Mutating a minibinder against a bacterial HPt domain

The target is an HPt domain-containing protein from Pseudomonadota, and the sequence used here may be just one domain of it. HPt domains relay phosphoryl groups in bacterial signaling.

Target sequence: MDDIYRMGVPRPSTPAMDLEVLESLFSMGGDELRAELCAQLITDFKRIAAELDSEEGSKIARAAHELKGLAATVGAARLADMARSVDQVAEGMAAPALIVVTRPLRSEIDTVLYHLKQAATGGPDARAPGKTPEA

Starting binder sequence: RSRLEIYAFIAEAAKSFRDMSPRLRRLLGRVFSLYAEEIERLLAARAGGPPSPESRELERYRREFEEFREEILAQ

The two are predicted to dock like this:
């Protein structure tokens, strides 16, 4: 399964967020550290998403490299896997191929941003009980 | 998920630390210090008990989190 069509597509068993890891990251320092950490993470993810609009493969690869580490830190294994794949190949791609591989990556960043915004409020983000098991 | 599995996850993610923004690195350093302090408390609660694989893993993670914190302070 090495086709470019699957670039940036996570393995089916990889969850979008490990909420237990995310909560452990944020629960140690109290509300002020949680808020500062969440705000900085959101800022960095948004900056990287904007950098993924580049037409230069080297810039995309650098953004994906940073994204991989950032995603792993917050328990976003699916995003980290997608970013790793893009990091490995982007430098050699022309702009049309870059658009294809970065589109799902940017979409996954939005999913992670949603979870980070929920964690910033300290709410019980483990989504509503059982209403979306089909997803 | 066990505390040891969470520590492993955080420690592995921290290996990308140099690629993160300066402010994020400082904030994560504060988190690493808190994890190291938590592990010290867990080890102290086991003081006087026999050595165990779990205690050895806890000590390993304590050292790793302290090393990450020291790297931040050096910057």
């Amino acid at each position: 399964m090495d086709d470019i069509y699957r670039m940036g597509v996570p393995r089916p068993s990889t969850p979008a967020m490990d909420l237990e890891v995310l909560e452990s990251l944020f629960s140690m320092g109290g509300d002020e550290l949680r808020a500062e950490l969440c705000a900085q993470l959101i800022t960095d993810f948004k900056r990287i998403a904007a950098e993924l609009d580049s037409e230069e493969g080297s810039k995309i690869a650098r953004a994906a490299h940073e994204l991989k580490g950032l995603a792993a830190t917050v328990g976003a294994a699916r995003l980290a896997d997608m970013a790793r794949s893009v990091d490995q190949v982007a430098e050699g791609m022309a702009a049309p191929a870059l658009i294809v591989v970065t589109r799902p990556l940017r979409s996954e960043i939005d999913t992670v941003l949603y979870h980070l915004k929920q964690a910033a409020t300290g709410g019980p983000d483990a989504r509503a009980p059982g209403k979306t098991p089909e997803a | 998920r066990s505390r040891l599995e969470i520590y492993a996850f955080i420690a592995e993610a921290a290996k990308s630390f140099r690629d993160m923004s300066p402010r994020l690195r400082r904030l994560l350093g504060r988190v690493f210090s808190l994890y190291a302090e938590e592990i010290e408390r867990l080890l102290a609660a086991r003081a006087g008990g026999p050595p165990s694989p779990e205690s050895r893993e806890l000590e390993r993670y304590r050292r790793e989190f302290e090393e990450f914190r020291e790297e931040i302070l050096a910057q």

The site is mostly helical. It offers nonpolar target residues such as V21, L25, M28, L33, L37, L41 and L70, the small residues G69, A72 and T73, and polar groups including D18, E20, S24, E36, Q40, D44 and H65. The 75-residue binder meets it with two helices and the adjoining loops. Every structure and every change in binding described here is a computational prediction rather than an experimental observation. Each variant mutates the binder and is compared with the parent sequence, meaning the best design up to that point.

Variant 1. V31D replaces a helix 2 valine that only grazes target L25, L33 and L37. The mutation is expected to reduce affinity sharply, and the parent sequence stays. The variant cannot be placed reliably on the target. A likely reason is that a carboxylate among three leucines would shed water without gaining a polar partner.

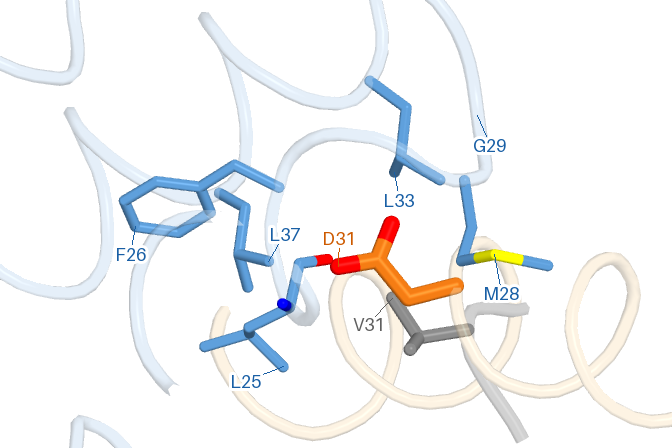
V31D laid onto the parent's pose, with the old side chain in gray, the new one in orange and target residues, including L25, L33 and L37, in blue. In every panel, a dashed line is a polar contact in that particular model; the text goes by what most predictions agree on, which may be fewer bonds.

Variant 2. D19G+L28M+Y35H alters both helices. In helix 1, D19 hydrogen-bonds to target H65. In helix 2, L28 rests on target L37 and T73, while Y35 lies against target M28 and bonds to the backbone of S24. The predicted effect is negative, so the set is dropped. H35 preserves the tyrosine's contacts, binder M28 trades target L37 for L25, and G19 loses target H65. Binder R23 also gives up its polar links to target E36 and Q40. These polar losses may explain the decline, though no single mutation can be blamed.

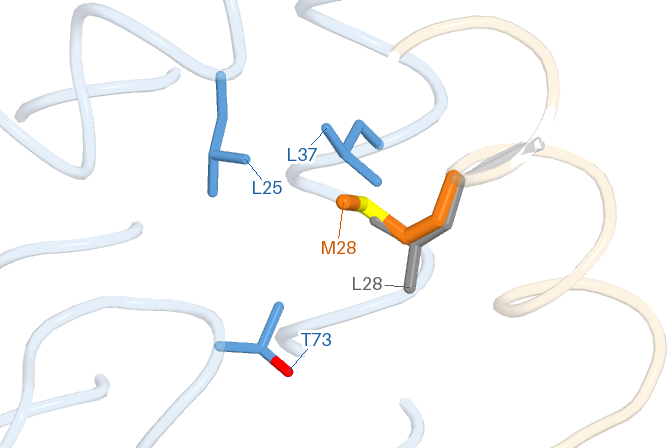
L28M beside target L25, L37 and T73.

Variant 3. R23T+L24E changes the start of helix 2, where R23 forms a salt bridge with target E36 and a hydrogen bond with Q40, and L24 sits against target Q40 and L41. The pair is computed to be highly unfavorable and is discarded. No dependable binding arrangement emerges. Removing a positive charge and adding a negative one near target E36 and D44 could cause repulsion, and glutamate is a poor substitute for leucine's nonpolar surface.

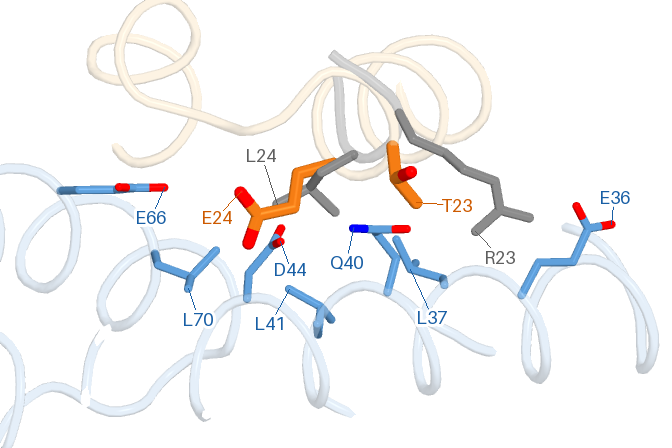
R23T+L24E laid onto the parent's pose, near target E36, Q40, L41 and D44.

Variant 4. I6R+L34V+E38R replaces I6, which touches target S24 from helix 1, and two helix 2 residues that touch target M28. The combination is predicted to be neutral, and the parent sequence is retained. R6 makes a backbone hydrogen bond with target S24, V34 stays on target M28, and R38 hardly reaches it. Binder Y7 and F9 gain packing, while binder L28 loses target T73 and Y35 loses its hydrogen bond. The gains and losses plausibly cancel.

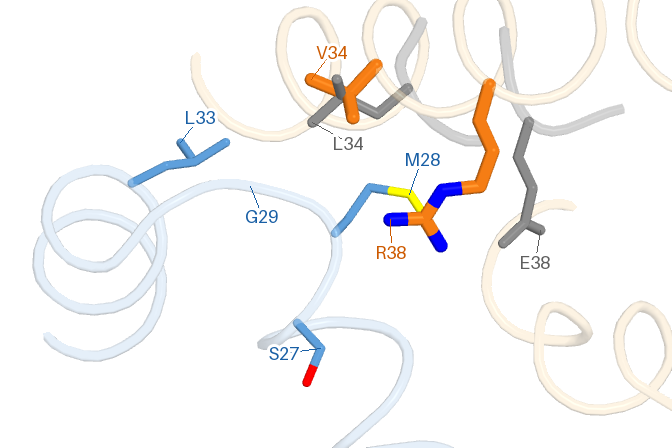
L34V+E38R near target S27, M28 and L33.

Variant 5. G29A+L34A puts two alanines in helix 2. Binder G29 has no lasting target contact, and L34 leans on target M28. This pair is predicted to boost binding and becomes the parent sequence. A29 remains off the interface, A34 still reaches target M28, and binder Y35 gains a hydrogen bond to target S24. Alanine favors a helix more than glycine does, and a smaller residue at 34 may let its neighbor settle against the target. Either mutation could be responsible.

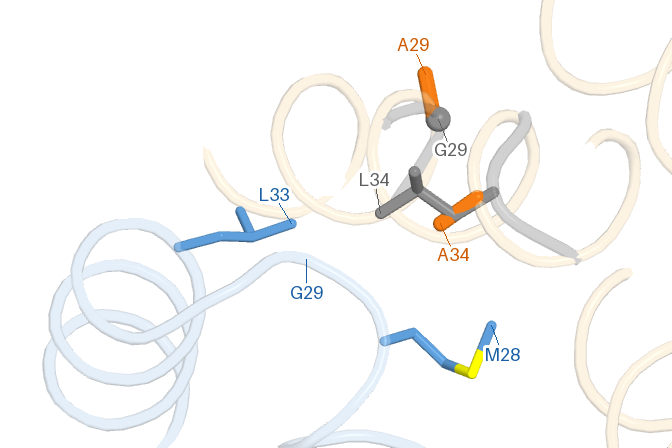
G29A+L34A with target M28, G29 and L33.

Variant 6. F9N+M20Y+L24H exchanges three nonpolar residues. F9 in helix 1 covers target V21, A72 and G75, M20 in the connecting loop lies on target G69 and L70, and L24 meets target Q40 and L41. The predicted effect is strongly negative, and none is kept. The modelled complex is too uncertain for contacts to be assigned. Adding polarity at three packing positions probably removes too much of the hydrophobic fit.

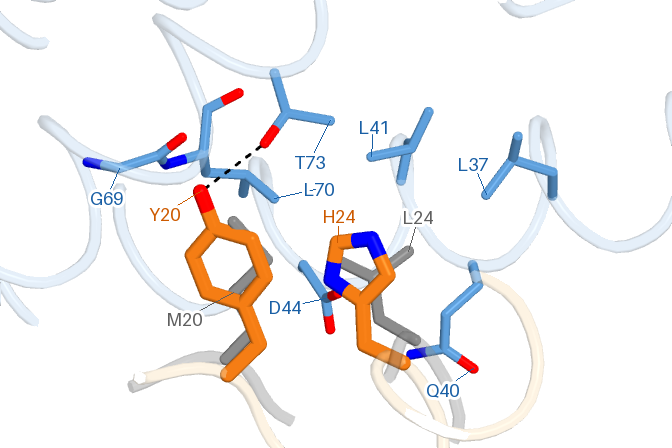
M20Y+L24H among target Q40, L41, G69 and L70.

Variant 7. S16A removes the hydroxyl from a helix 1 serine lying against target G69. It is predicted to diminish binding, so serine stays. Alanine still touches that glycine, but binder F9 loses target G75, and Y35 loses its hydrogen bond to target S24. The local contact does not explain the result, although the distant losses suggest a shift in how the binder sits.

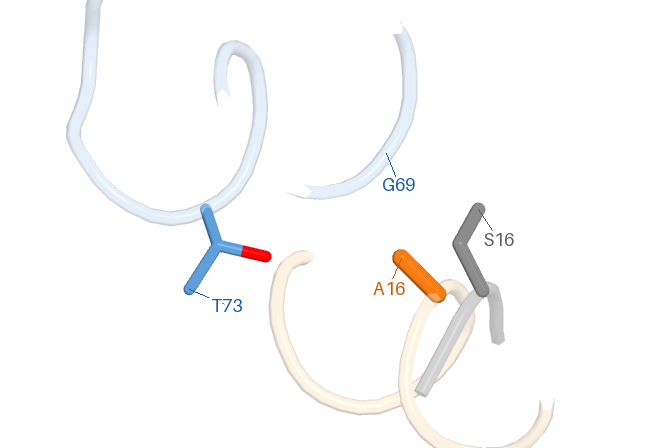
S16A next to target G69 and T73.

Variant 8. L27Y changes a helix 2 leucine nestled among target L33, E36, L37 and Q40. Tyrosine is predicted to be severely deleterious and is rejected. The calculation finds no trustworthy placement for this binder. The space that accommodates leucine is probably too tight for a long, rigid ring tipped with a hydroxyl.

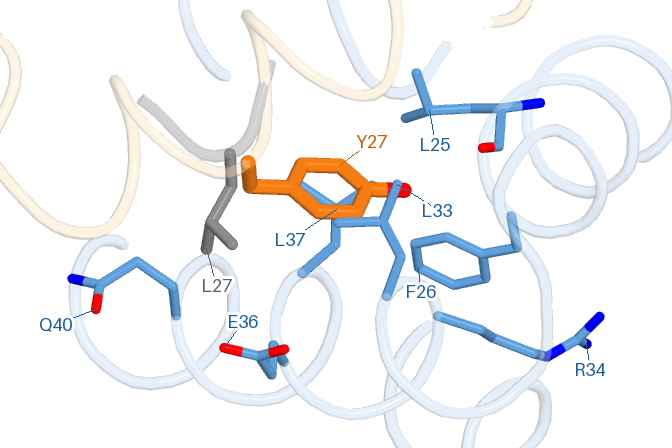
L27Y laid onto the parent's pose, among target L33, E36, L37 and Q40.

Variant 9. I6S+M20W+L24F shrinks one side chain and enlarges two. In the parent, I6 contacts target E20 and V21, M20 contacts target G69 and L70, and L24 contacts target Q40 and L41. The set is expected to reduce affinity greatly and is not carried forward. Both new rings reach target L70 and T73, with W20 hydrogen-bonding to the latter. However, S6 only skims target S24, binder R1 loses its salt bridge to target D18, and Y35 loses its bond to target S24. Extra bulk in the middle may disturb the edges, or losing the isoleucine may itself be costly.

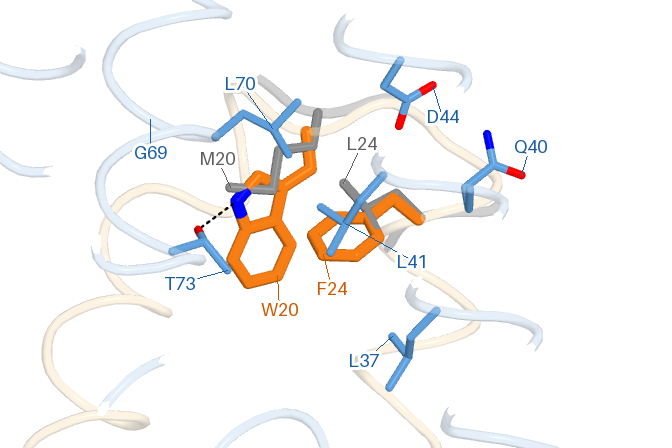
M20W+L24F with target L37, Q40, L41, L70 and T73.

Variant 10. R1P replaces the binder's N-terminal arginine, which forms a salt bridge with target D18. The change is computed to be unfavorable, leaving the parent sequence in place. Proline rests against target E20, but its side chain cannot supply the lost charge pair, which likely matters at this acidic edge.

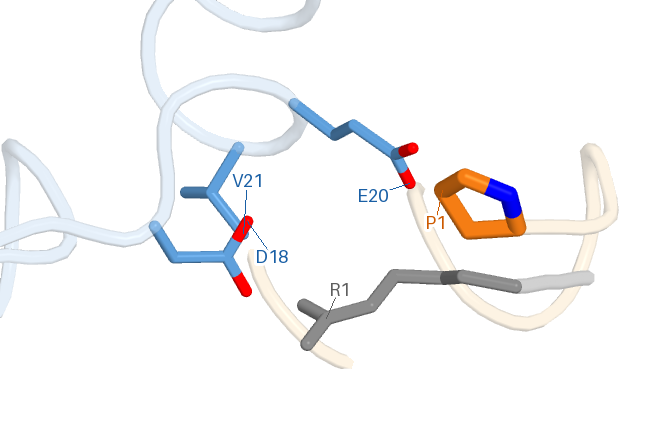
R1P beside target D18, E20 and V21.

Variant 11. S52T adds a methyl group to a loop residue with no persistent target contact. It is expected to enhance affinity and joins the parent sequence. T52 also stays clear of the target, and the only contact change is that binder L27 loses target L33 in this model. The contacts do not account for the gain.

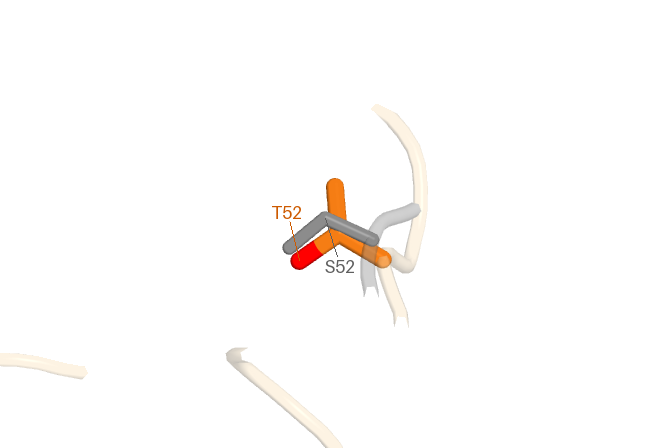
S52T, with no target residue near enough to be drawn.

Variant 12. F9H+A11V+F32L changes the ring that covers target V21, A72 and G75, along with A11 in helix 1 and F32 in helix 2, neither of which steadily touches the target. The predicted effect is positive, and all three enter the parent sequence. H9 keeps target V21 and hydrogen-bonds to the backbone of A72, while V11 and L32 remain outside the interface. Binder R3 gains a bond to target S24, R1 exchanges a salt bridge with target E20 for packing against E20 and V21, and A13 loses target A72. Histidine may suit this spot by combining a flat ring with a polar nitrogen, but the other mutations could contribute through the binder's fold.

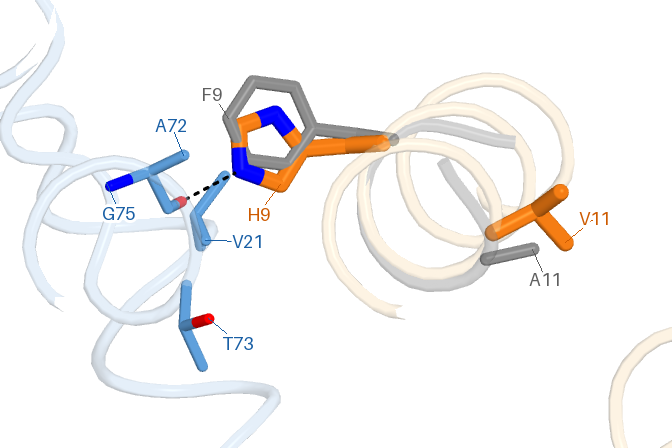
F9H+A11V with target V21, A72, T73 and G75.

Variant 13. R1K swaps positive side chains at the N terminus, where arginine lies across target D18, E20 and V21 and pairs with the charge of D18. Predicted binding is essentially unchanged, so arginine remains. Lysine preserves the salt bridge, a backbone hydrogen bond with target E20 and the contact with V21, although binder R3 loses its bond to target S24. Taken with R1P, this suggests that charge matters more here than exact shape.

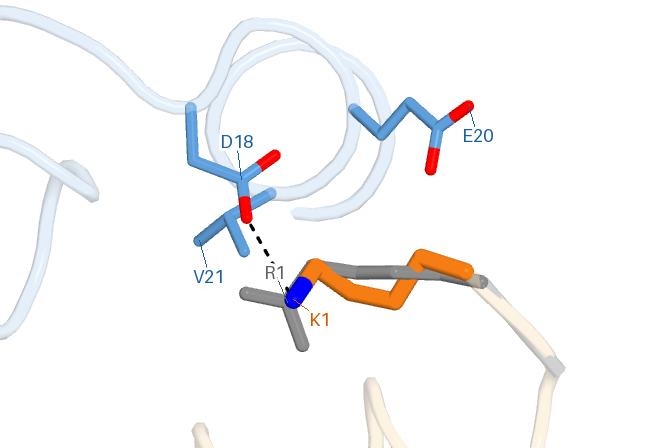
R1K beside target D18, E20 and V21.

Variant 14. H9Y+F17N+D19T alters helix 1, where H9 engages target V21 and A72, F17 presses on target T73, and D19 hydrogen-bonds to target H65. Together they are predicted to diminish binding and are set aside. Y9 retains the histidine's contacts and adds target G75. N17 bonds to target T73 and the backbone of G69, and T19 touches target E66 instead of H65. The new hydrogen bonds may not repay the loss of aromatic packing and of the link to H65, though the causes cannot be separated.

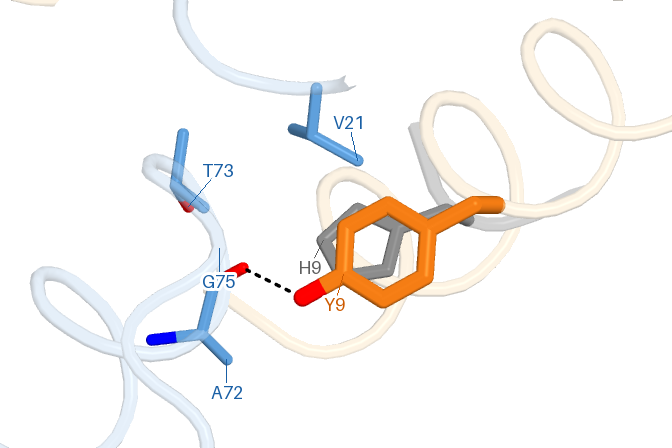
H9Y near target V21, A72 and G75.

Variant 15. I6K+R30P replaces I6, which lies on target E20 and V21, and R30 in helix 2, which touches target L33 and forms a salt bridge with E36. The pair is computed to be very unfavorable, and the parent sequence stands. K6 moves to target S24, and binder R1 and R3 lose contacts nearby. P30 keeps target L33 but lacks the salt bridge. Proline within a helix is the likelier culprit, since a positive residue at position 6 is tolerated in variant 4, but neither mutation is tested alone.

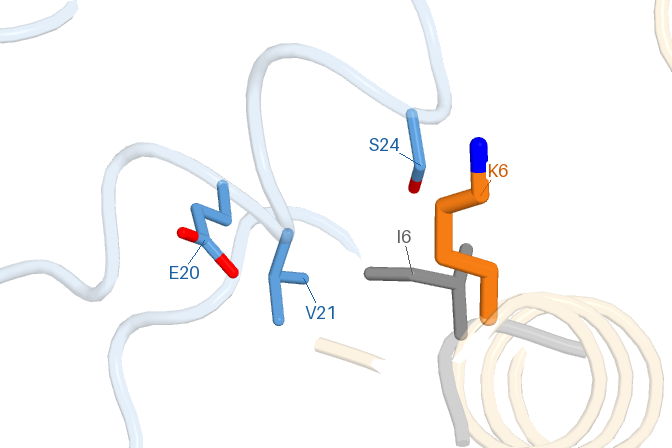
I6K with target E20, V21 and S24.

Variant 16. R23G removes a helix 2 side chain whose only contact in this parent is with target Q40. The mutation is predicted to be neutral and is not adopted. Glycine scarcely reaches that glutamine, binder R3 loses target S24, and E38 loses target M28. This arginine appears dispensable, which points toward L24E as the larger problem in variant 3, although the parent and the substitution differ.

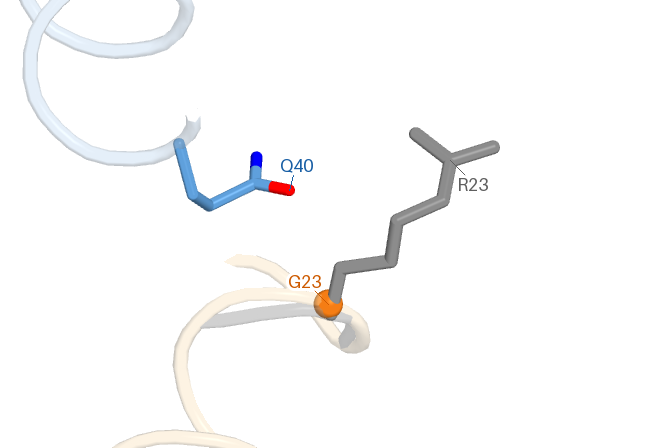
R23G next to target Q40.

The best design overall is variant 12, which carries F9H+A11V+G29A+F32L+L34A+S52T relative to the start. Together these mutations are expected to enhance affinity substantially, and the interface is modelled with confidence.

Final binder sequence: RSRLEIYAHIVEAAKSFRDMSPRLRRLLARVLSAYAEEIERLLAARAGGPPTPESRELERYRREFEEFREEILAQ

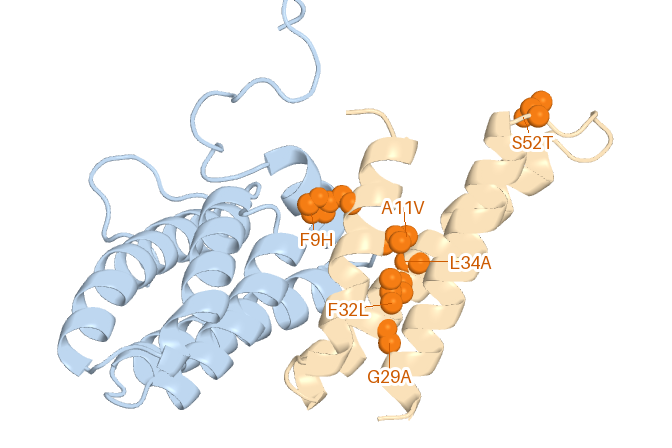
The final complex, with the target in pale blue, the binder in pale orange and side chains that differ from the start as orange spheres.

For this target, the predictions favor a nonpolar center built from medium-sized side chains: binder M20 on target G69 and L70, L24 on target Q40 and L41, L27 by target L33 and L37, and V31 by target M28. Single mutations argue against a negative charge at binder position 31 and a bulky ring at 27. Every variant that replaces L24 also fares far worse, though always alongside other mutations.

Around that center, the favored binder has a positive residue at position 1 for target D18, serine at 16, aspartate at 19 for target H65, arginine at 30 for target E36, and tyrosine at 35 for target S24 and M28. It also has a ring at 9, where histidine can bond to the backbone of target A72, and alanines at 29 and 34. Apart from positions 1 and 16, these preferences rest on combined mutations. Binder positions 23 and 38 appear more tolerant, while proline in helix 2 looks risky. The predictions favor preserving the central fit over simply adding contacts, and they can also reward changes away from the interface, as with threonine at 52.